# Shaping a nanobody interface against a nuclease

The target is a nuclease: MTEAKYQSELIKKLRLLFPDCVILKNDPGYLQGVPDLVIFNGDRYAFLEVKASETSPTRPNQVYYVELFNKMSFADFIHPSNEEEVLSALRRALCGI

The starting nanobody, numbered sequentially along its chain, is: QVQLVESGGGSVQAGGSLRLSCAASGQTSSTKAMGWFRQAPGKEREGVAALHIKYGSTYYADSVKGRFTVSLDNAKNTVYLQMNSLKPEDTALYYCAARLTFGGKLLNPNDYDYWGQGTQVTVSA

In silico complex, binder last:
């Protein structure tokens, strides 16, 4: 499955998990390495960098922004093999559960 | 399916040093971060130091910055906590922990999936 197709399917899952959420896709043209997705759920927010697989490379700018946003709220790399774990942690961050 | 065993605790006078070790075994390939936590009697468990296994990033509680160093020996699947300039307020039961995800604050104990049994550190004045 391509990264773009995985991202599209992931967005559908996010809307089911967080029915009132707003999801934005970030344009990399200004801040290179910013995570692909921003999810707003009420007054909470999180970032996801989407990868096609566990072995997909991570760039230093991507790591920088994931670490920066984890100081503020929640950010992670997500791929099919860690999706369950990441979504479980994301639910705690976006819902306080 | 990750087992964590701490060692290296003990008693020391203020200003002394200790080195804690945490040996990880089992299905360690899924682990994204490891950290050290501590709990003193009557207090909540708090994060002390943590690192991301793949990227090497480290994070420290303000109370231990400059005194404690977390490090990883990949060959031995062992995380260390070097504790220098110890103070009586560092007295606590120290736990090693491992997590399957990177997201959120690395010192938040609620995001850790596997825990060791703890090793006691006592710092006398």
């Amino acid at each position: 499955m391509t990264e773009a197709k995985y991202q599209s399917e992931l967005i559908k899952k996010l809307r089911l998990l967080f029915p009132d959420c707003v999801i934005l896709k970030n344009d990399p043209g200004y801040l290179q390495g910013v995570p692909d997705l921003v999810i707003f759920n009420g007054d909470r927010y999180a970032f996801l960098e989407v990868k096609a697989s566990e072995t997909s490379p991570t760039r230093p700018n991507q790591v920088y922004y994931v670490e920066l946003f984890n100081k503020m709220s929640f950010a992670d790399f997500i791929h099919p093999s860690n999706e369950e774990e990441v979504l479980s942690a994301l639910r705690r961050a976006l819902c306080g559960i | 399916q990750v087992q964590l065993v701490e060692s290296g605790g003990g008693s020391v006078q203020a200003g002394g040093s200790l080195r804690l070790s945490c040996a990880a075994s089992g299905q360690t390939s899924s682990t994204k971060a490891m950290g050290w936590f501590r709990q003193a009697p009557g207090k909540e468990r708090e994060g002390v130091a943590a690192l991301h296994i793949k990227y090497g990033s480290t994070y420290y509680a303000d109370s231990v910055k400059g005194r404690f160093t977390v490090s990883l020996d990949n060959a031995k699947n062992t995380v260390y906590l070097q504790m220098n300039s110890l103070k009586p307020e560092d007295t606590a039961l120290y736990y090693c922990a491992a997590r399957l995800t990177f997201g959120g604050k690395l010192l938040n104990p609620n995001d850790y999936d596997y825990w060791g049994q703890g090793t006691q550190v006592t710092v006398s004045a």

All structures and binding changes described here come from computation, not from laboratory measurement.

## The CDR3 loop and its neighbours

The first trial puts isoleucine in place of the binder's Leu100, a CDR3 residue resting against target Glu85. Due to this mutation, the predicted interaction is undermined, and the starting nanobody remains the working design. No reliable bound arrangement emerges, though branching next to the backbone may suit this position poorly.

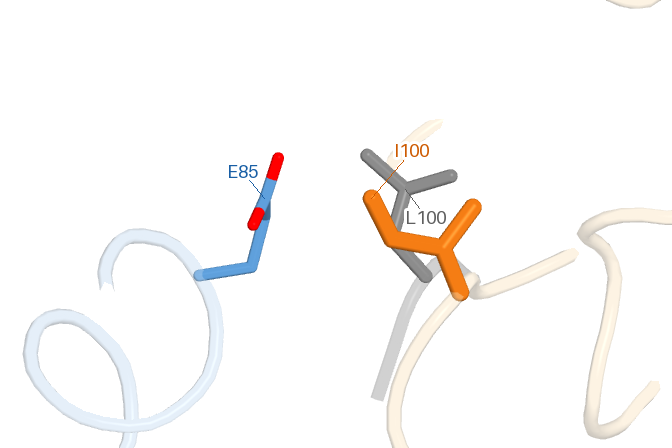
Isoleucine in place of Leu100 beside target Glu85, with the old side chain gray, the new one orange and the target blue. In every panel, a dashed line is a polar contact in that particular model; only those that persist from model to model count as bonds in the text.

Next comes glutamate in place of CDR3's Asp111, which forms a salt bridge with target Arg92. In the prediction, the mutation appears to be roughly neutral, so Asp111 stays. Glutamate only grazes the arginine, and binder Phe102 loses a backbone hydrogen bond to target Asn70. The salt bridge may therefore contribute little.

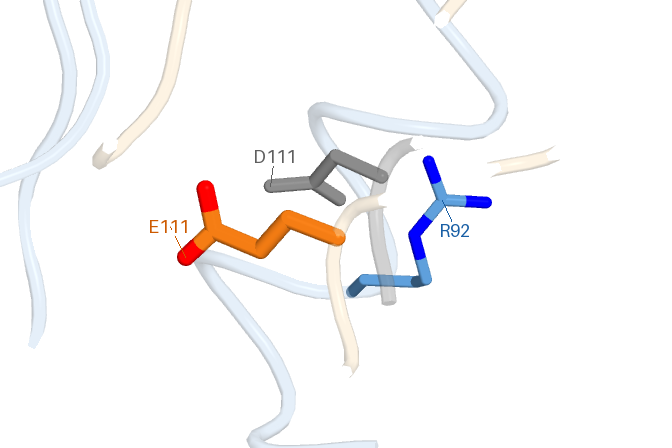
Glutamate in place of Asp111, beside target Arg92.

The third trial combines tyrosine in place of Phe102 with leucine in place of Gly104. Phe102 lies against target Val66 and Glu67 and makes backbone hydrogen bonds to target Asn70 and Asp76; Gly104's backbone also bonds to that asparagine. If both mutations are made, the nanobody is expected to bind far worse, and the pair is dropped. With no dependable model of the complex, this trial cannot apportion the blame.

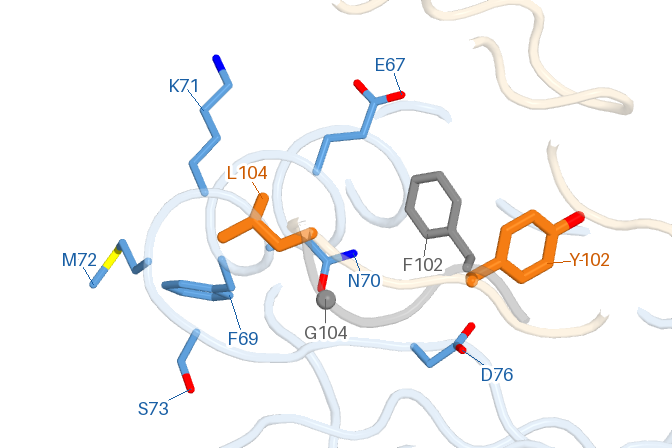
Tyrosine in place of Phe102 and leucine in place of Gly104, overlaid on the earlier pose near target Glu67, Asn70 and Asp76.

Tyrosine in place of Phe102 returns, now with phenylalanine in place of CDR2's Tyr55, which hydrogen-bonds to target Thr58 and touches target Val63. Relative to the working design, this pair seems to favor complex formation in the model, and both are kept. Phe55 gives up the hydrogen bond but still touches the valine, while Tyr102 retains the backbone bonds. Both rings now meet target Phe77, suggesting a useful aromatic cluster. The previous loss thus points toward the leucine at 104.

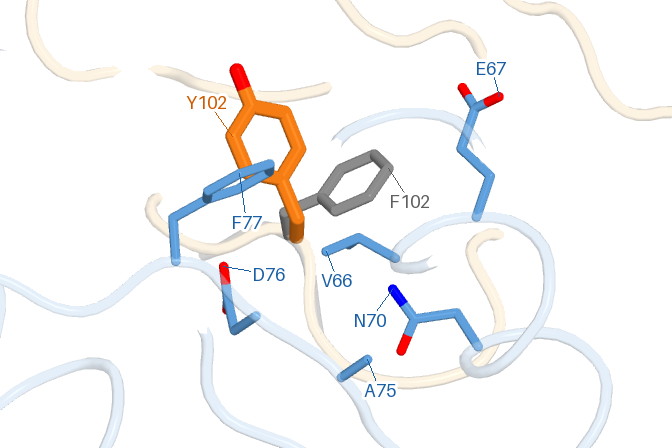
Tyrosine in place of Phe102, among target Val66, Glu67, Asn70, Asp76 and Phe77.

## Around target Glu67, Asn70 and Asp76

In CDR2, asparagine goes in place of Ser57, which hydrogen-bonds to target Glu67, and phenylalanine in place of Tyr59, which skims target Glu67 and Lys71. The mutations render the binder far less potent in predicted binding and are discarded. The variant cannot be placed with confidence; disruption of serine's short-reach hydrogen bond is one possible cause.

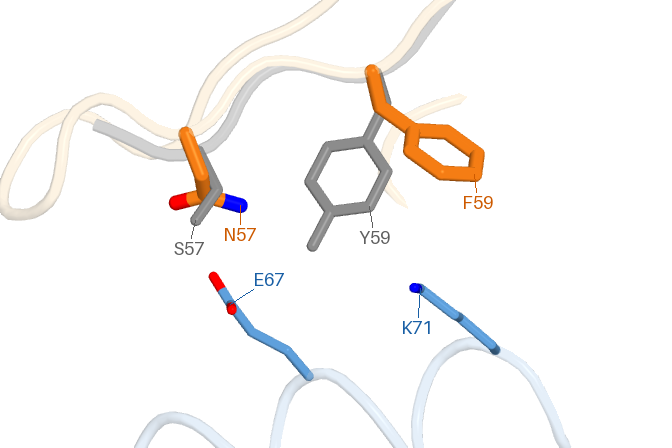
Asparagine in place of Ser57 and phenylalanine in place of Tyr59, overlaid on the earlier pose near target Glu67 and Lys71.

The next trial puts aspartate in place of Gly103, whose backbone hydrogen-bonds to target Asp76. Due to this mutation, the computed interaction is severely undermined, so glycine stays. No trustworthy pose results. A side chain may not fit here, and this one would also bring negative charge near the target's aspartate.

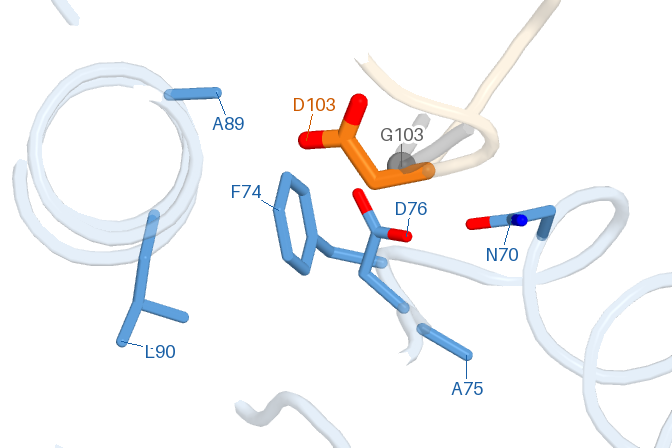
Aspartate in place of Gly103, overlaid on the earlier pose near target Phe74, Asp76 and Ala89.

Arginine now goes in place of both His52 and Leu100. His52, in CDR2, touches and hydrogen-bonds to target Glu67, while Leu100 leans on target Glu85. According to the model, the pair appears to compromise binding, and neither is kept. Each arginine forms a salt bridge with its neighbouring glutamate, and Arg52 also touches target Asn70, but binder Tyr102 loses its backbone bond to that residue. The new charge pairs may not repay the cost of disturbing the loop and immobilizing long side chains.

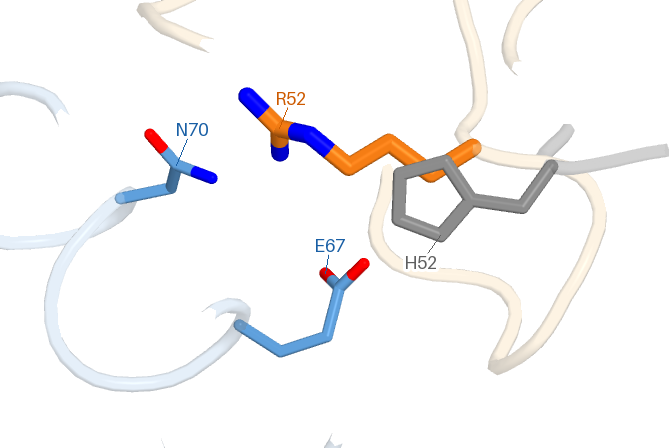
Arginine in place of His52, beside target Glu67 and Asn70.

Consider tryptophan in place of Gly104, the backbone partner of target Asn70. If this mutation is made, the nanobody is predicted to bind far worse, so it is rejected. The model finds no convincing complex. Glycine probably permits a close approach or a backbone turn that a bulky residue prevents.

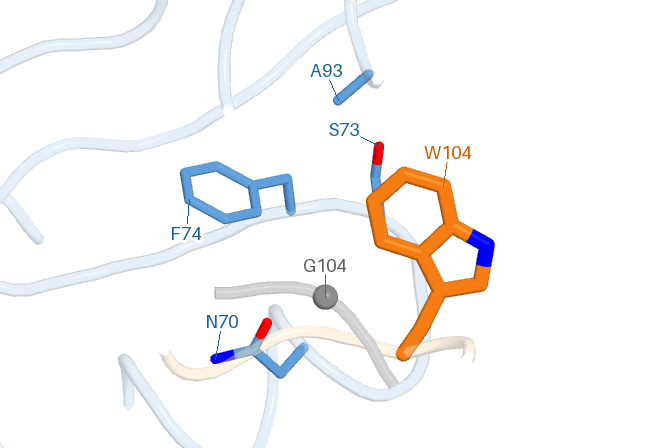
Tryptophan in place of Gly104, near target Asn70, Ser73, Phe74 and Ala93.

Serine in place of Thr101 is then paired with lysine in place of Tyr102. The threonine sits against target Glu85 and Val86; the tyrosine contacts target Phe77 and makes backbone bonds to target Asn70 and Asp76. Relative to the working design, the pair seems to strongly disfavor modelled complex formation and is set aside. The pose is uncertain, but losing a methyl group and an aromatic ring plausibly strips away useful packing.

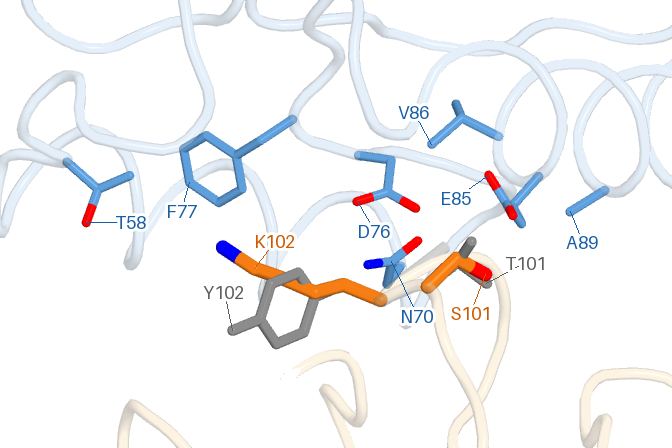
Serine in place of Thr101 and lysine in place of Tyr102, overlaid on the earlier pose near target Phe77, Glu85 and Val86.

## From target Lys71 to the helix bearing Glu85 and Arg92

The next trial puts histidine in place of Tyr59, which brushes target Glu67 and Lys71, and asparagine in place of Asp111, the salt-bridge partner of target Arg92. Together they render the binder more potent in predicted binding, and both join the working design. Neither new residue holds a steady contact with the target, so the contacts do not explain the gain. Again, this salt bridge looks dispensable.

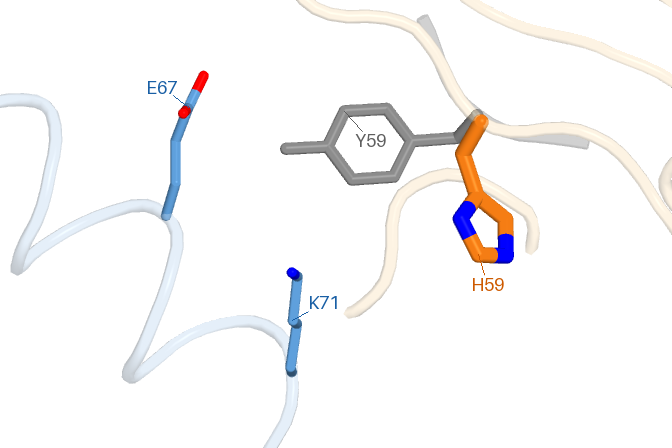
Histidine in place of Tyr59, with target Glu67 and Lys71.

Asparagine in place of Thr101, which rests on target Glu85 and Val86, now accompanies tryptophan in place of Gly104, which bonds to target Asn70. Due to these mutations, the predicted interaction is greatly weakened, and both are dropped. No reliable pose is found. The tryptophan was already damaging alone, so we learn little about asparagine at 101.

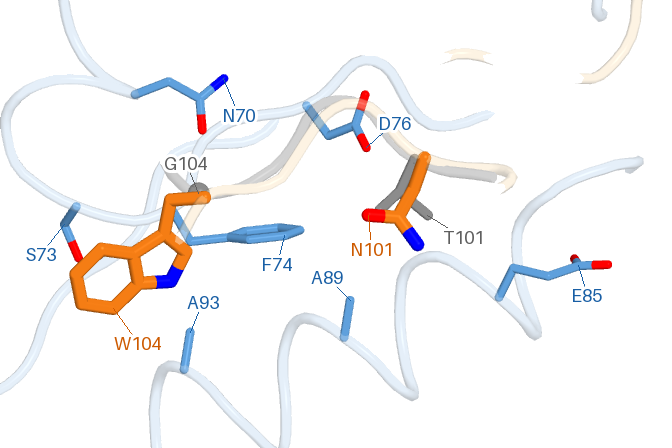
Asparagine in place of Thr101 and tryptophan in place of Gly104, near target Asn70, Phe74, Asp76 and Glu85.

Next, valine goes in place of Gly103, the backbone partner of target Asp76, and leucine in place of Lys105, which lightly touches target Asn70, Lys71 and Ser73. By the calculation, the pair appears to compromise binding severely and is not retained. Although the bound arrangement is unresolved, valine and the earlier aspartate both fit the idea that position 103 lacks room for a side chain.

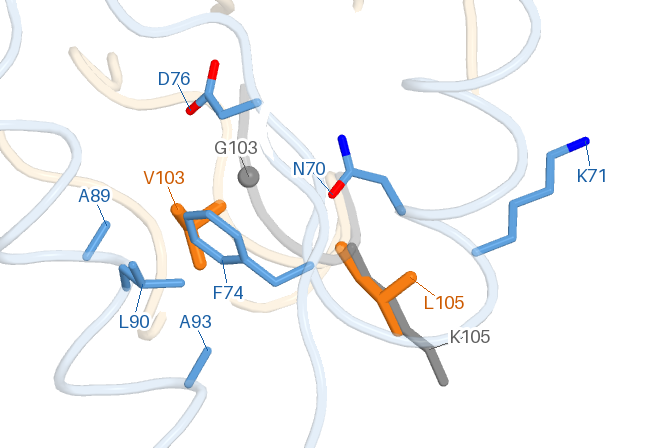
Valine in place of Gly103 and leucine in place of Lys105, overlaid on the earlier pose near target Asn70, Lys71, Phe74 and Asp76.

Another trial puts asparagine in place of Leu100, against target Glu85, and tryptophan in place of Lys105, with its glancing contacts around target Lys71. If both are made, the nanobody is expected to bind better, and both are carried forward. Asn100 hydrogen-bonds to the glutamate. Trp105 lies against target Lys71 and makes a backbone-to-backbone hydrogen bond with target Asn70. An amide suits a carboxylate partner, and an indole can cover lysine's hydrocarbon stem, so either mutation could supply the gain.

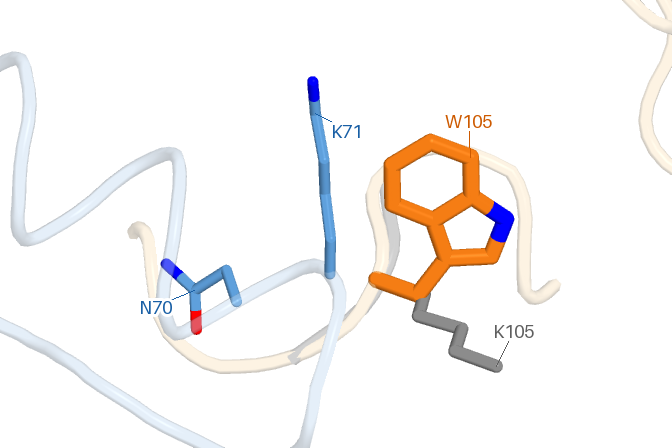
Tryptophan in place of Lys105, beside target Asn70 and Lys71.

Now asparagine goes in place of Gly104, still bonded through its backbone to target Asn70. Relative to the working design, the mutation seems to sharply disfavor complex formation in the prediction, and glycine remains. The variant has no credible pose. Since a modest polar residue fares poorly, as did the leucine and tryptophan variants, the likely requirement is glycine's tiny size or backbone freedom.

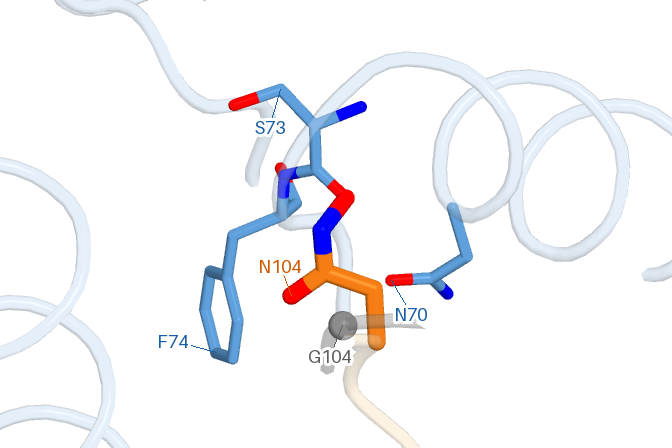
Asparagine in place of Gly104, near target Asn70, Ser73 and Phe74.

## The surfaces around target Phe77 and Phe74

Histidine in place of Phe55, which nestles against target Val63 and Phe77, comes with tyrosine in place of Asn100, the hydrogen-bond partner of target Glu85. The pair renders the binder much less potent in computed binding and is discarded. The complex cannot be modelled reliably. Histidine may be too polar for its patch, or tyrosine too bulky for its position.

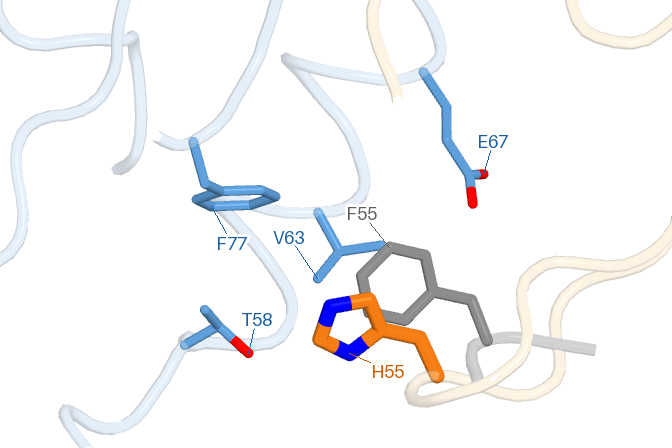
Histidine in place of Phe55, among target Thr58, Val63, Glu67 and Phe77.

Tyrosine then goes in place of Asn111, which has no lasting target contact. Due to this mutation, the predicted interaction is reinforced, and it is kept. Tyr111 settles against target Phe74, Ala89 and Ala93. Binder Asn110 gains a backbone hydrogen bond to target Arg92 and a hydrogen bond to the backbone of target Ile97. Meanwhile, binder Tyr102 loses packing against target Asp76, and binder Trp105 loses its backbone bond to target Asn70. Covering the nonpolar patch, together with the new bonds, probably outweighs those losses.

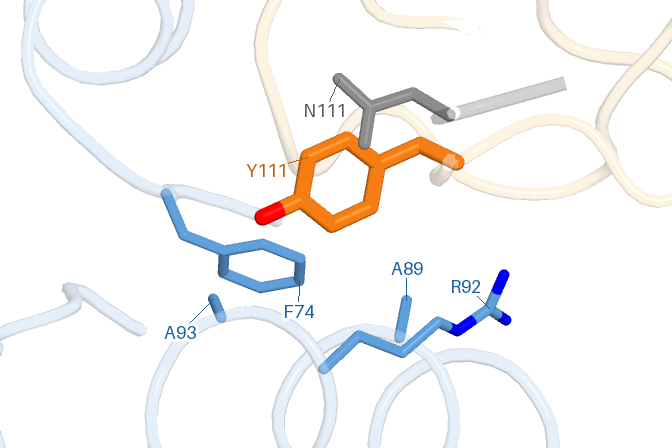
Tyrosine in place of Asn111, among target Phe74, Ala89, Arg92 and Ala93.

## The whole interface

The best design carries Phe55, His59, Asn100, Tyr102, Trp105 and Tyr111. Its interface is modelled with confidence, and it is predicted to bind far better than the starting nanobody.

Its sequence is: QVQLVESGGGSVQAGGSLRLSCAASGQTSSTKAMGWFRQAPGKEREGVAALHIKFGSTHYADSVKGRFTVSLDNAKNTVYLQMNSLKPEDTALYYCAARNTYGGWLLNPNYYDYWGQGTQVTVSA

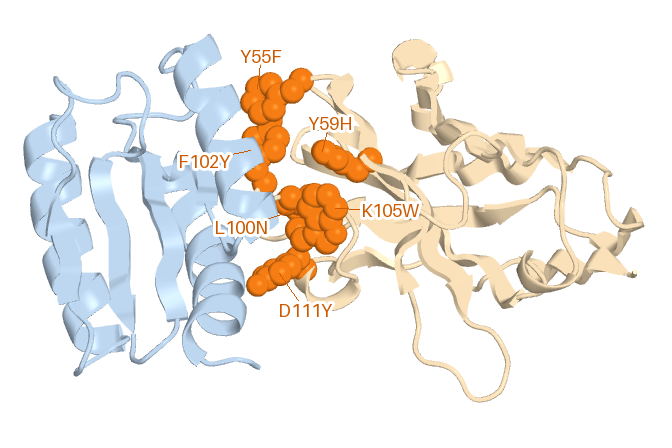
The final complex, with the target pale blue, the binder pale orange and side chains that differ from the start as orange spheres.

The predictions favor a CDR3 whose backbone at 102 to 104 hydrogen-bonds to target Asn70 and Asp76, with glycine at 103 and 104. Around it they favor aromatic side chains: Phe55 and Tyr102 on target Phe77, Trp105 on target Lys71, and Tyr111 on target Phe74, Ala89 and Ala93. Only the last of these was tested alone.

The favored design meets target Glu67 with His52 and Ser57, and target Glu85 with the compact polar residues Asn100 and Thr101. Binder Asp113 forms the salt bridge with target Arg92, so position 111 need not be acidic.

Above all, the predictions argue against replacing either glycine, and they also disfavor isoleucine at 100. With less certainty, because the mutations came in pairs, they discourage weakening the packing at 55, 101 or 102, enlarging Ser57, or adding arginines simply to match the target's glutamates.